Nanobody design against a bacterial HEPN domain-containing protein

The target was a bacterial HEPN domain-containing protein: MKSHIEYWKKSAQKNWKTSLDLFKTKHYDACLFFCHLTIEKLLKGLVVQETKTPAPHTHDLIKLAHLARIDLSSEQAEQFNEISTFNIVGRYQDEKNAFHKKITKPYCEKWLKTSEKLYLWLKKEYQNQ

The starting nanobody, numbered sequentially rather than by an antibody scheme, was: EVQLVESGGGLVQAGGSLRLSCAASGFAVSDYFMYWYRQAPGKQRVVVASIFLSDSADYSNSVKGRFTISRDNAKNTVYLQMNSLKPEDTAVYYCARYDHSDDDSSIHWGQGTQVTVSS

Structure prediction before any mutation:
């Protein structure tokens, strides 16, 4: 299980670097997609650490937090709900178009900032379990 | 190797100004969110200012309007301009960059620079 935990943490780190690069190249929708992947993978590593079993096959951040026995503040739950909207894989084209329309540089920057705070907080949770 | 070296602290009278510098090496300051923290005697380190990839900045309420964070990418240096200093600004000031790696350290800190504001 220790190698699974390290896999998820390293994969999340790689995706975080990708999100920063995508912001710099003005690919804001892709930047936010990688923000979601970063948080999801950190949560999956925490689920493995908590349960000592492989991470479940889900993209639901709230469910992953519950399985990792992490208490969310109301603010953090709202943040996870918004970040969940960034994962547009498998959605219909109309939904992808609507998501793309709401993405501005200030919106992306706000959620990149929020994702960094959540990243740091989740890394500390590895030490607290 | 990531290094952050703060300088520019010192003793100053209330109402005065100081400019802190954070010289970075091992990474480009333009590629990361950069932070100034301070630690007053007997207190925890708290963030006072941050600068983002777009050069937008955030400030704690206690320093907003008095402090300005900026960076010079050519010198790979982050600055904190501190105006209208008060005795309660007395602290060790740290430049920081978050570490998103798998190791135990989540923040790269400098050694800090002491700011002392006399009444």
């Amino acid at each position: 299980m220790k190698s699974h935990i390290e896999y998820w943490k390293k994969s999340a780190q790689k995706n975080w670097k990708t999100s920063l690069d995508l912001f710099k190249t003005k690919h804001y929708d892709a930047c936010l997609f990688f923000c979601h992947l970063t948080i999801e993978k950190l949560l999956k590593g925490l689920v493995v650490q908590e349960t000592k079993t492989p991470a479940p096959h889900t993209h639901d951040l709230i469910k992953l937090a519950h399985l990792a026995r992490i208490d969310l503040s109301s603010e953090q739950a709202e943040q996870f709900n918004e970040i969940s909207t960034f994962n547009i894989v498998g959605r219909y084209q109309d939904e992808k178009n609507a998501f793309h329309k709401k993405i501005t540089k200030p919106y992306c920057e706000k959620w990149l900032k929020t994702s960094e705070k959540l990243y740091l907080w989740l890394k500390k949770e590895y030490q607290n379990q | 190797e990531v290094q952050l070296v703060e300088s520019g602290g010192g003793l100053v009278q209330a109402g005065g100004s100081l400019r802190l510098s954070c010289a970075a090496s091992g990474f480009a300051v333009s590629d990361y969110f950069m932070y100034w923290y301070r630690q007053a005697p007997g207190k925890q380190r708290v963030v006072v200012a941050s600068i983002f990839l777009s050069d937008s900045a955030d400030y704690s309420n206690s320093v907003k309007g008095r402090f300005t964070i900026s960076r010079d990418n050519a010198k790979n240096t982050v600055y904190l301009q501190m105006n209208s200093l008060k005795p309660e600004d007395t602290a060790v000031y740290y430049c920081a960059r978050y570490d998103h790696s798998d190791d135990d350290s989540s923040i790269h800190w400098g050694q800090g620079t002491q700011v002392t504001v006399s009444s």

All structures and effects below were predicted by computer, and none was checked at the bench.

Round 1 made two CDR3 replacements, D102S and I107V, and was expected to hurt relative to the starting design, which served as the first reference. The binder's D102 had rested against target K9 with its negative charge close to target E6, while I107 had no consistent contact. Serine should have relieved that repulsion, yet the variant could not be placed reliably on the target. The contacts did not explain why.

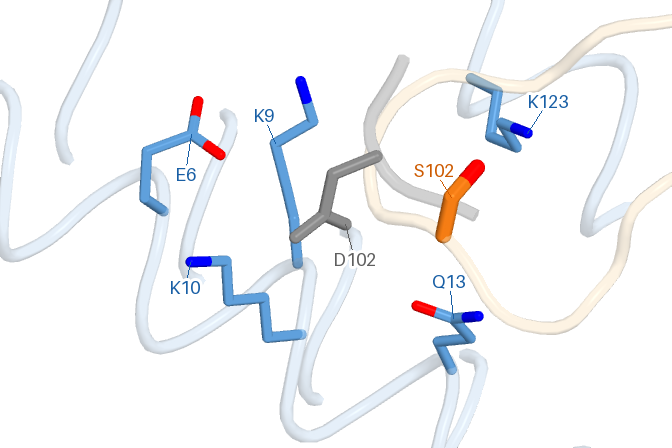
D102S overlaid on the earlier pose near target E6, K9 and Q13, with the old side chain in gray, the new one in orange and target residues in blue. In every panel, a dashed line is a polar contact in that particular model; the discussion ignores those that don't recur across predictions.

Round 2 tried D102S alone, and this too was expected to hurt. No convincing binding arrangement emerged, so I107V was not needed for the setback. Removing an acid from beside target E6 looked sensible on paper, but it did not improve the starting design.

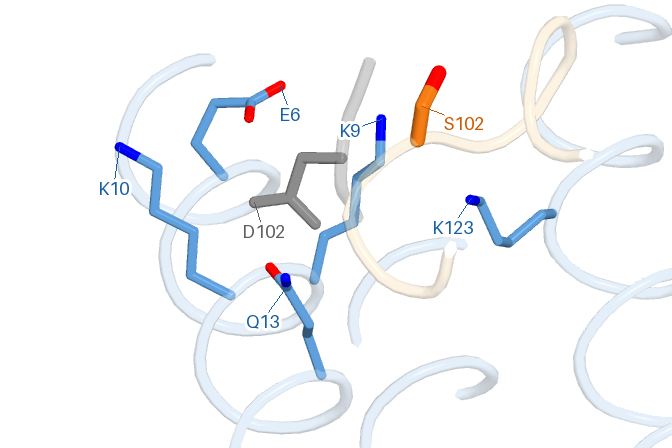
D102S on the earlier pose, with target E6, K9, K10, Q13 and K123.

In round 3, D31G in CDR1 and D58T in CDR2 were together expected to hurt. Both aspartates had formed salt bridges, D31 with target K24 and D58 with target K113. Neither glycine nor threonine carries a charge to pair with lysine, and the modelled complex became uncertain. Lost charge pairing was a plausible cause, although the blame could not be divided between the replacements.

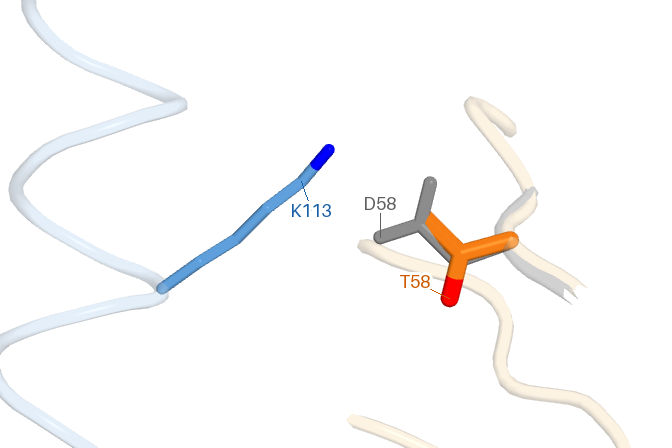
D58T superimposed on the earlier pose beside target K113.

Round 4 introduced D58W, which was expected to hurt. It exchanged the acid paired with target K113 for a large neutral ring system, and the nanobody no longer had a well-defined position. Tryptophan can lie against a lysine, but here it apparently made a poor substitute for the salt bridge, or was simply too bulky.

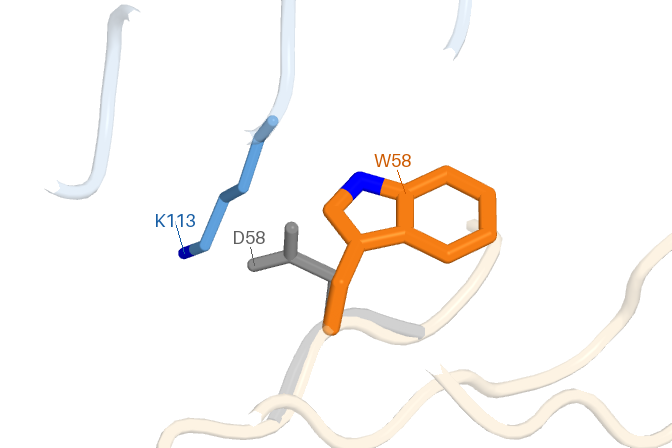
D58W and target K113, drawn on the earlier pose.

Round 5 combined F33Y and Y35K in CDR1, a pair expected to hurt. The binder's F33 had lain against target L112, K113 and E116, and its Y35 had hydrogen bonded to E116. A lysine might have paired with that glutamate, but no dependable complex was predicted. The added hydroxyl at 33 could have been awkward to bury, or the ring at 35 could have been missed.

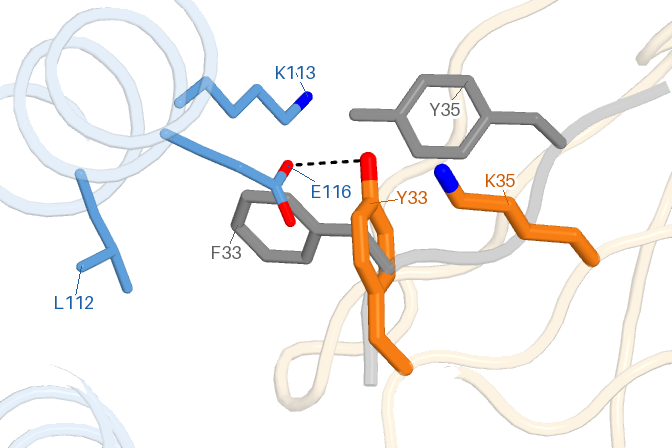
F33Y and Y35K with target L112, K113 and E116.

The CDR3 replacements D99G and D103A, made in round 6, were also expected to hurt. D99 had made a backbone hydrogen bond to target K123, whereas D103 had no regular partner. The variant's placement was unresolved. A backbone bond can survive a side-chain change in principle, but glycine may have loosened the loop, and removing the acids may have weakened its attraction to the lysine.

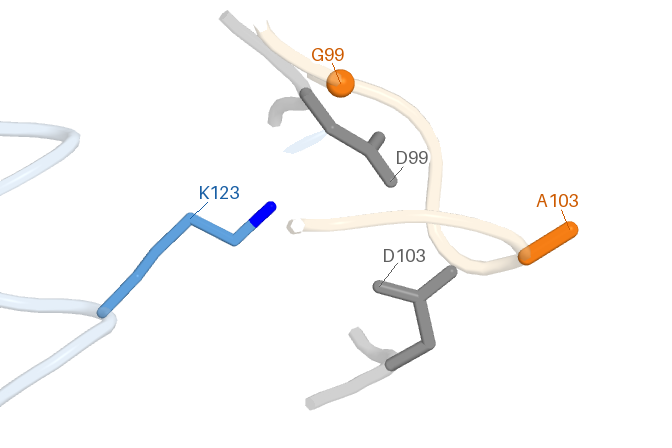
D99G and D103A shown with target K123.

Round 7 paired Y98A with D102S in CDR3 and was expected to help a great deal. The small A98 still touched target E116 and L120, as the tyrosine had. S102 stayed against target K9, added a backbone hydrogen bond to it, and hydrogen bonded to target E6 where the aspartate had faced a like charge. More of the loop also engaged target K123, through a salt bridge from D99 and backbone hydrogen bonds from D103 and S105.

Since D102S alone had been unfavorable, the difference from round 2 came down to Y98A. A reasonable reading was that the tyrosine had kept CDR3 from settling against the target helices, though it remained unclear how much the serine added once the ring was gone. Both replacements were carried into the new reference.

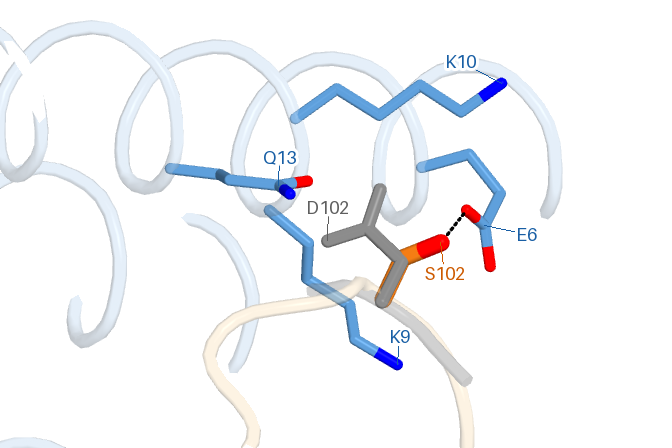
D102S among target E6, K9, K10 and Q13.

Round 8 made the replacement A98F, expected to hurt badly. Where alanine had fitted against target E116 and L120, phenylalanine left the nanobody without a credible docking position. With serine at 102, both aromatic residues tried at 98 had now fared much worse than alanine, which pointed to ring bulk rather than the tyrosine hydroxyl as the problem.

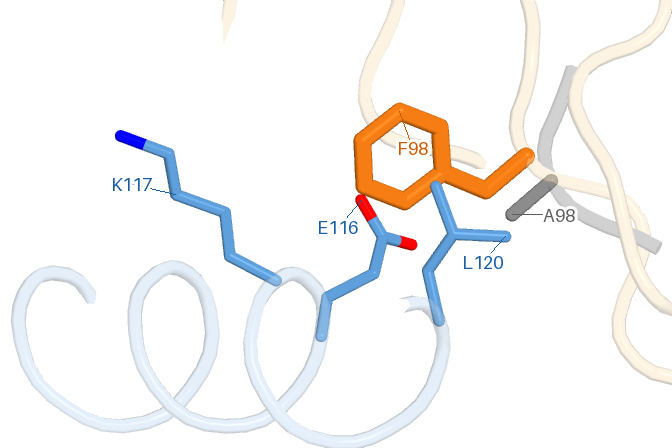
A98F next to target E116, K117 and L120.

F52W in CDR2, the replacement in round 9, was expected to hurt. The tryptophan kept the phenylalanine's contacts with target E109 and K113 and also reached K110, while the binder's Y35 gained contact with K113. Over in CDR3, however, D99 lost its salt bridge to target K123 and D104 lost a backbone hydrogen bond to target Q127. The larger ring may have bought local packing at the expense of the fit farther away.

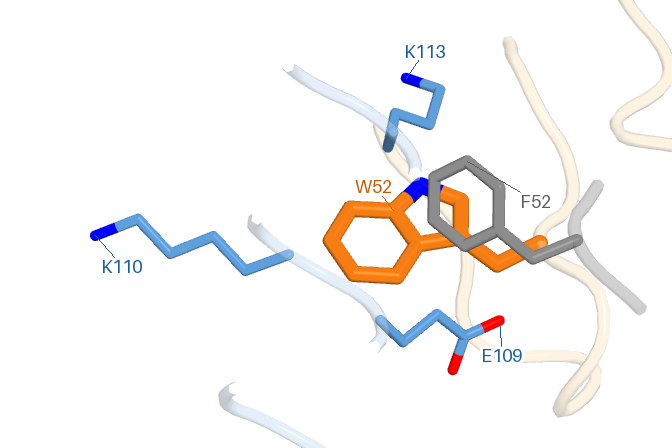
F52W alongside target E109, K110 and K113.

Round 10 brought H100Y to CDR3, and it was expected to help substantially. Histidine had hydrogen bonded to target W16 and E116, nestled against W16 and Y119, and made a backbone hydrogen bond to Y119. Tyrosine gave up the bond to W16 but kept the rest, and it also packed against E116. Elsewhere, the binder's Y35 came into contact with target K113, and D104 with target Q127.

The larger ring probably filled this partly aromatic patch better while still offering a hydrogen bond donor to the glutamate. H100Y joined Y98A and D102S in the reference.

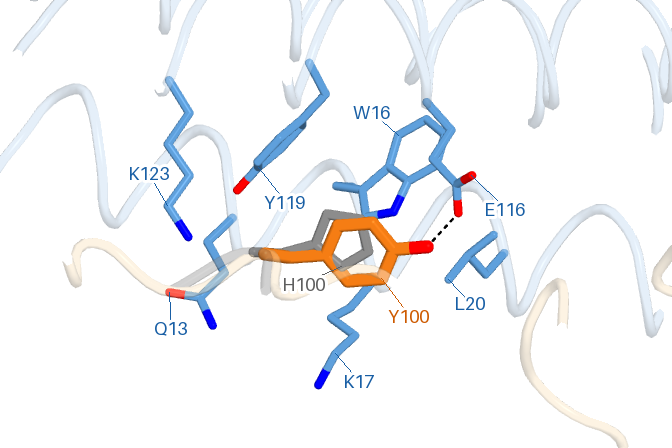
H100Y surrounded by target residues including W16, E116 and Y119.

Round 11 tested F33I with S101D, a combination expected to hurt. The binder's F33 had spanned target E109, L112, K113 and E116, but isoleucine reached only L112 and K113. D101 hydrogen bonded to target Q13 in place of the serine's backbone bond to K123, and D99 lost its salt bridge to that lysine.

CDR2 rearranged as well. L53 and S54 lost their backbone bonds to target E109 and picked up contacts with target L20 and F23, respectively, while S56 bonded to E109. These gains apparently did not cover the losses, and either replacement could have been responsible.

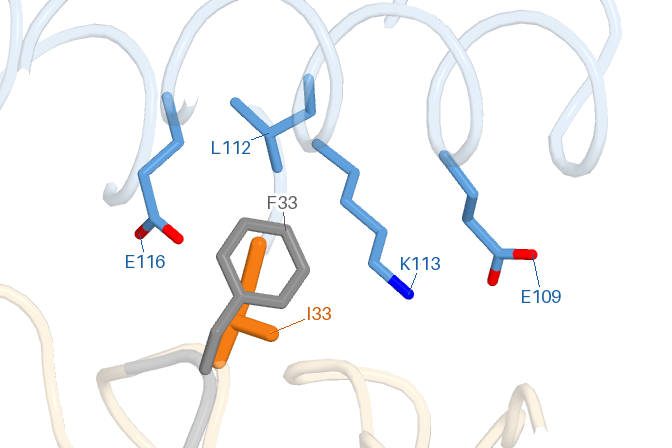
F33I facing target E109, L112, K113 and E116.

In round 12, L53F and S101T were expected to hurt severely. The binder's L53 had touched target F23 and made a backbone hydrogen bond to E109, whereas phenylalanine spread across target L20, F23 and K24 without that bond. T101 only grazed target Q13, K17 and K123, losing the serine's backbone bond to K123. The nanobody shifted, breaking CDR1 contacts from Y32 to target L20, F33 to target E109 and Y35 to target K113. Either the larger ring or the branched threonine might have pushed it out of register.

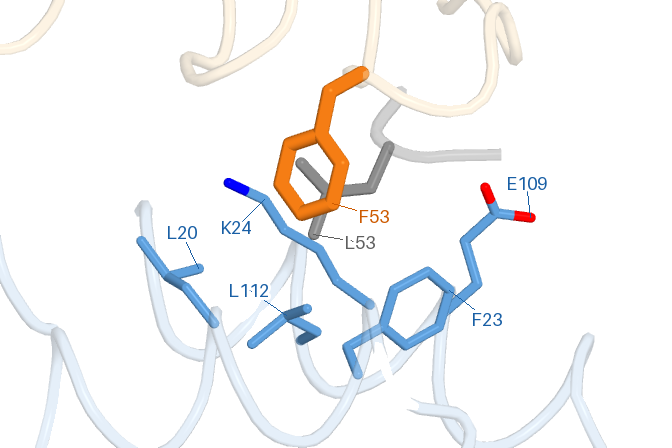
L53F near target L20, F23, K24 and E109.

Round 13 put F33E together with S101T and was expected to hurt considerably. No trustworthy complex was obtained. Glutamate placed a negative charge where the ring had lain against target L112 and K113 and the acids E109 and E116, so repulsion and lost packing were both plausible. S101T, at a position that had bonded to target K123, was shared with round 12 and could also have contributed.

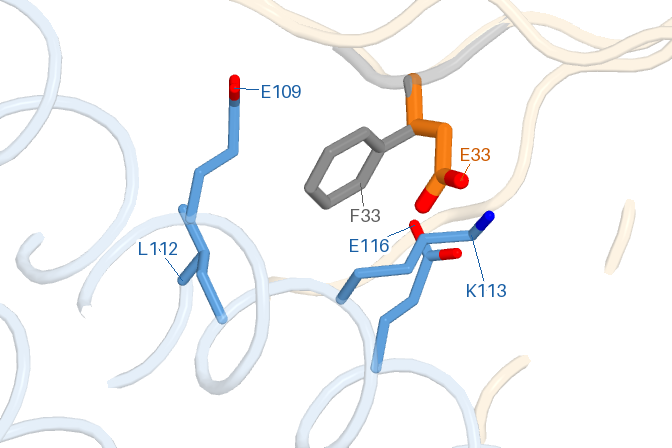
F33E laid onto the earlier pose with target E109, L112, K113 and E116.

F33I and S102D, combined in round 14, were expected to hurt. Of the phenylalanine's contacts, I33 retained only target L112. D102 traded the serine's backbone bond and packing with target K9 for a salt bridge to it, but again put a negative charge near target E6.

In CDR2, F52 and S54 gained contact with target F23 and L53 with target L20, while the backbone bonds from L53 and S54 to target E109 disappeared. That same loss in both F33I variants suggested that the ring helped position CDR2, although F33I was never tried alone.

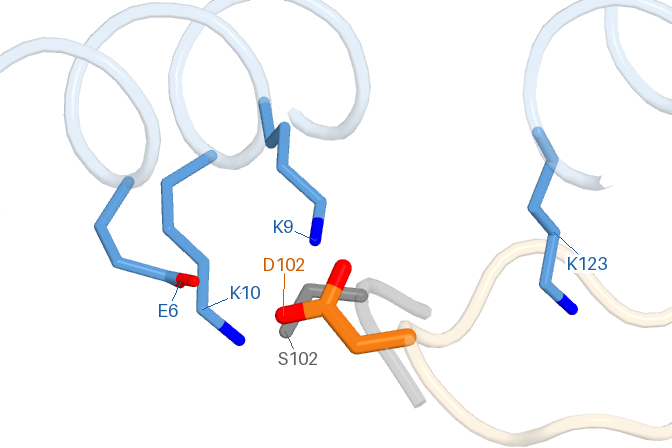
S102D with target E6, K9, K10 and K123.

Round 15 made the replacements S54R and Y100N, which were expected to hurt greatly. The binder's S54 had held target E109 through backbone and side-chain hydrogen bonds, and its Y100 had sat against target W16, E116 and Y119. The variant found no clear binding mode. Arginine could complement a glutamate but may have been too long for this spot, and asparagine could not supply the tyrosine's broad surface.

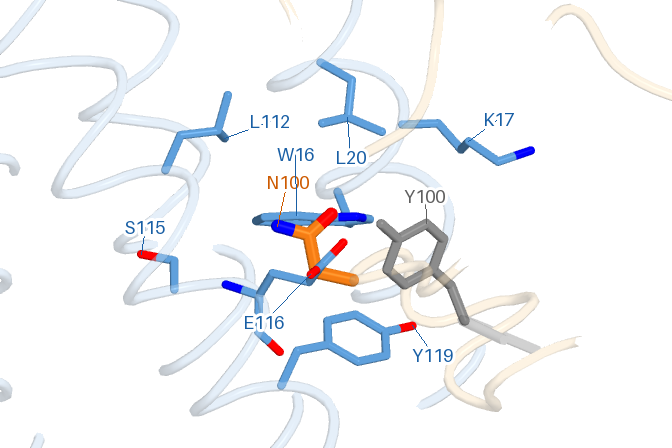
Y100N placed on the earlier pose near target W16, L20, E116 and Y119.

Round 16 coupled Y100N with S105N and was likewise expected to hurt a lot. Besides removing the ring from target W16 and Y119, it altered a residue that had made a backbone bond to target K123, and the complex was again poorly defined. Y100N was the likely common cause in rounds 15 and 16, consistent with the gain from H100Y, though neither round isolated it.

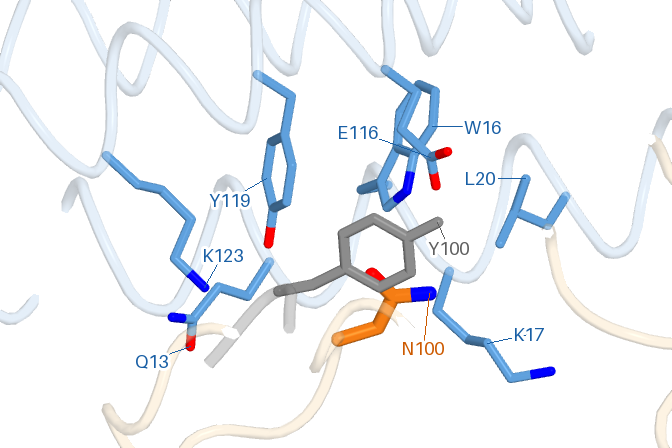
Y100N with target W16, E116, Y119 and K123.

In round 17, F33L plus S54N was expected to hurt heavily. F33 had covered the target helix from E109 to E116 and S54 had bonded to E109, but neither new residue kept a lasting contact. The nanobody moved, losing Y32's contact with target L20 and the backbone bonds from L53 to target E109 and from D103 to target K123. Keeping one position hydrophobic and the other polar was not enough, perhaps because shape mattered at one or both.

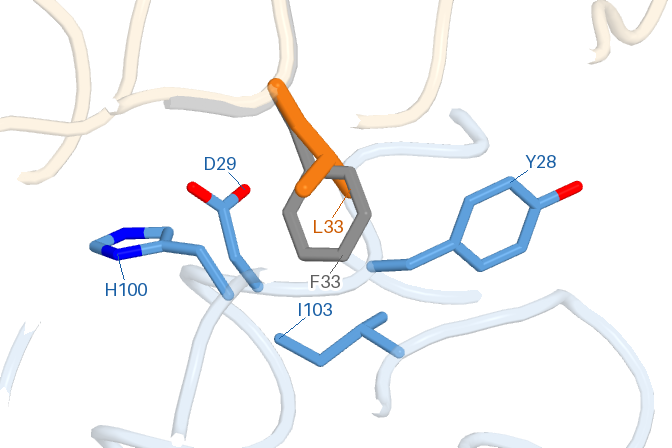
F33L with the old binder laid onto the new pose, near the target's Y28, D29, H100 and I103.

The best design overall was the round 10 reference, carrying Y98A, H100Y and D102S. It was predicted to be far better than the start, with a confidently modelled interface, and its sequence was: EVQLVESGGGLVQAGGSLRLSCAASGFAVSDYFMYWYRQAPGKQRVVVASIFLSDSADYSNSVKGRFTISRDNAKNTVYLQMNSLKPEDTAVYYCARADYSSDDSSIHWGQGTQVTVSS

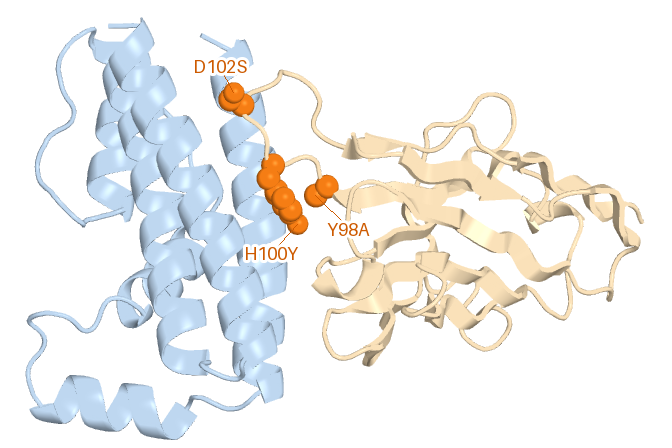
The whole final complex, with the target in pale blue, the binder in pale orange and the side chains from Y98A, H100Y and D102S as orange spheres.

For this target, the predictions most clearly favored a small side chain at binder position 98, against target E116 and L120, and a tyrosine at 100, packed against target W16 and Y119 and hydrogen bonded to E116. Around them, the preferred CDR3 held target K123 through backbone bonds from D99, S101, D103 and S105 and a salt bridge from D99, while D104 met target Q127. Serine at 102 suited the region around target E6 and K9, but was favorable only in designs that also had A98.

In the other loops, the predictions favored keeping the aromatic F33, Y35 and F52 against the target helix from E109 to E116, the compact L53 and S54 beside target F23 and E109, and the aspartates at 31 and 58. Much of that evidence came from paired replacements and was less certain. The changes to avoid were a bulky ring at 98, tryptophan at 52 or 58 and, more tentatively, losing the ring at 33 or 100 or replacing S101. Extra contacts at one position tended not to pay when hydrogen bonds and salt bridges were lost elsewhere.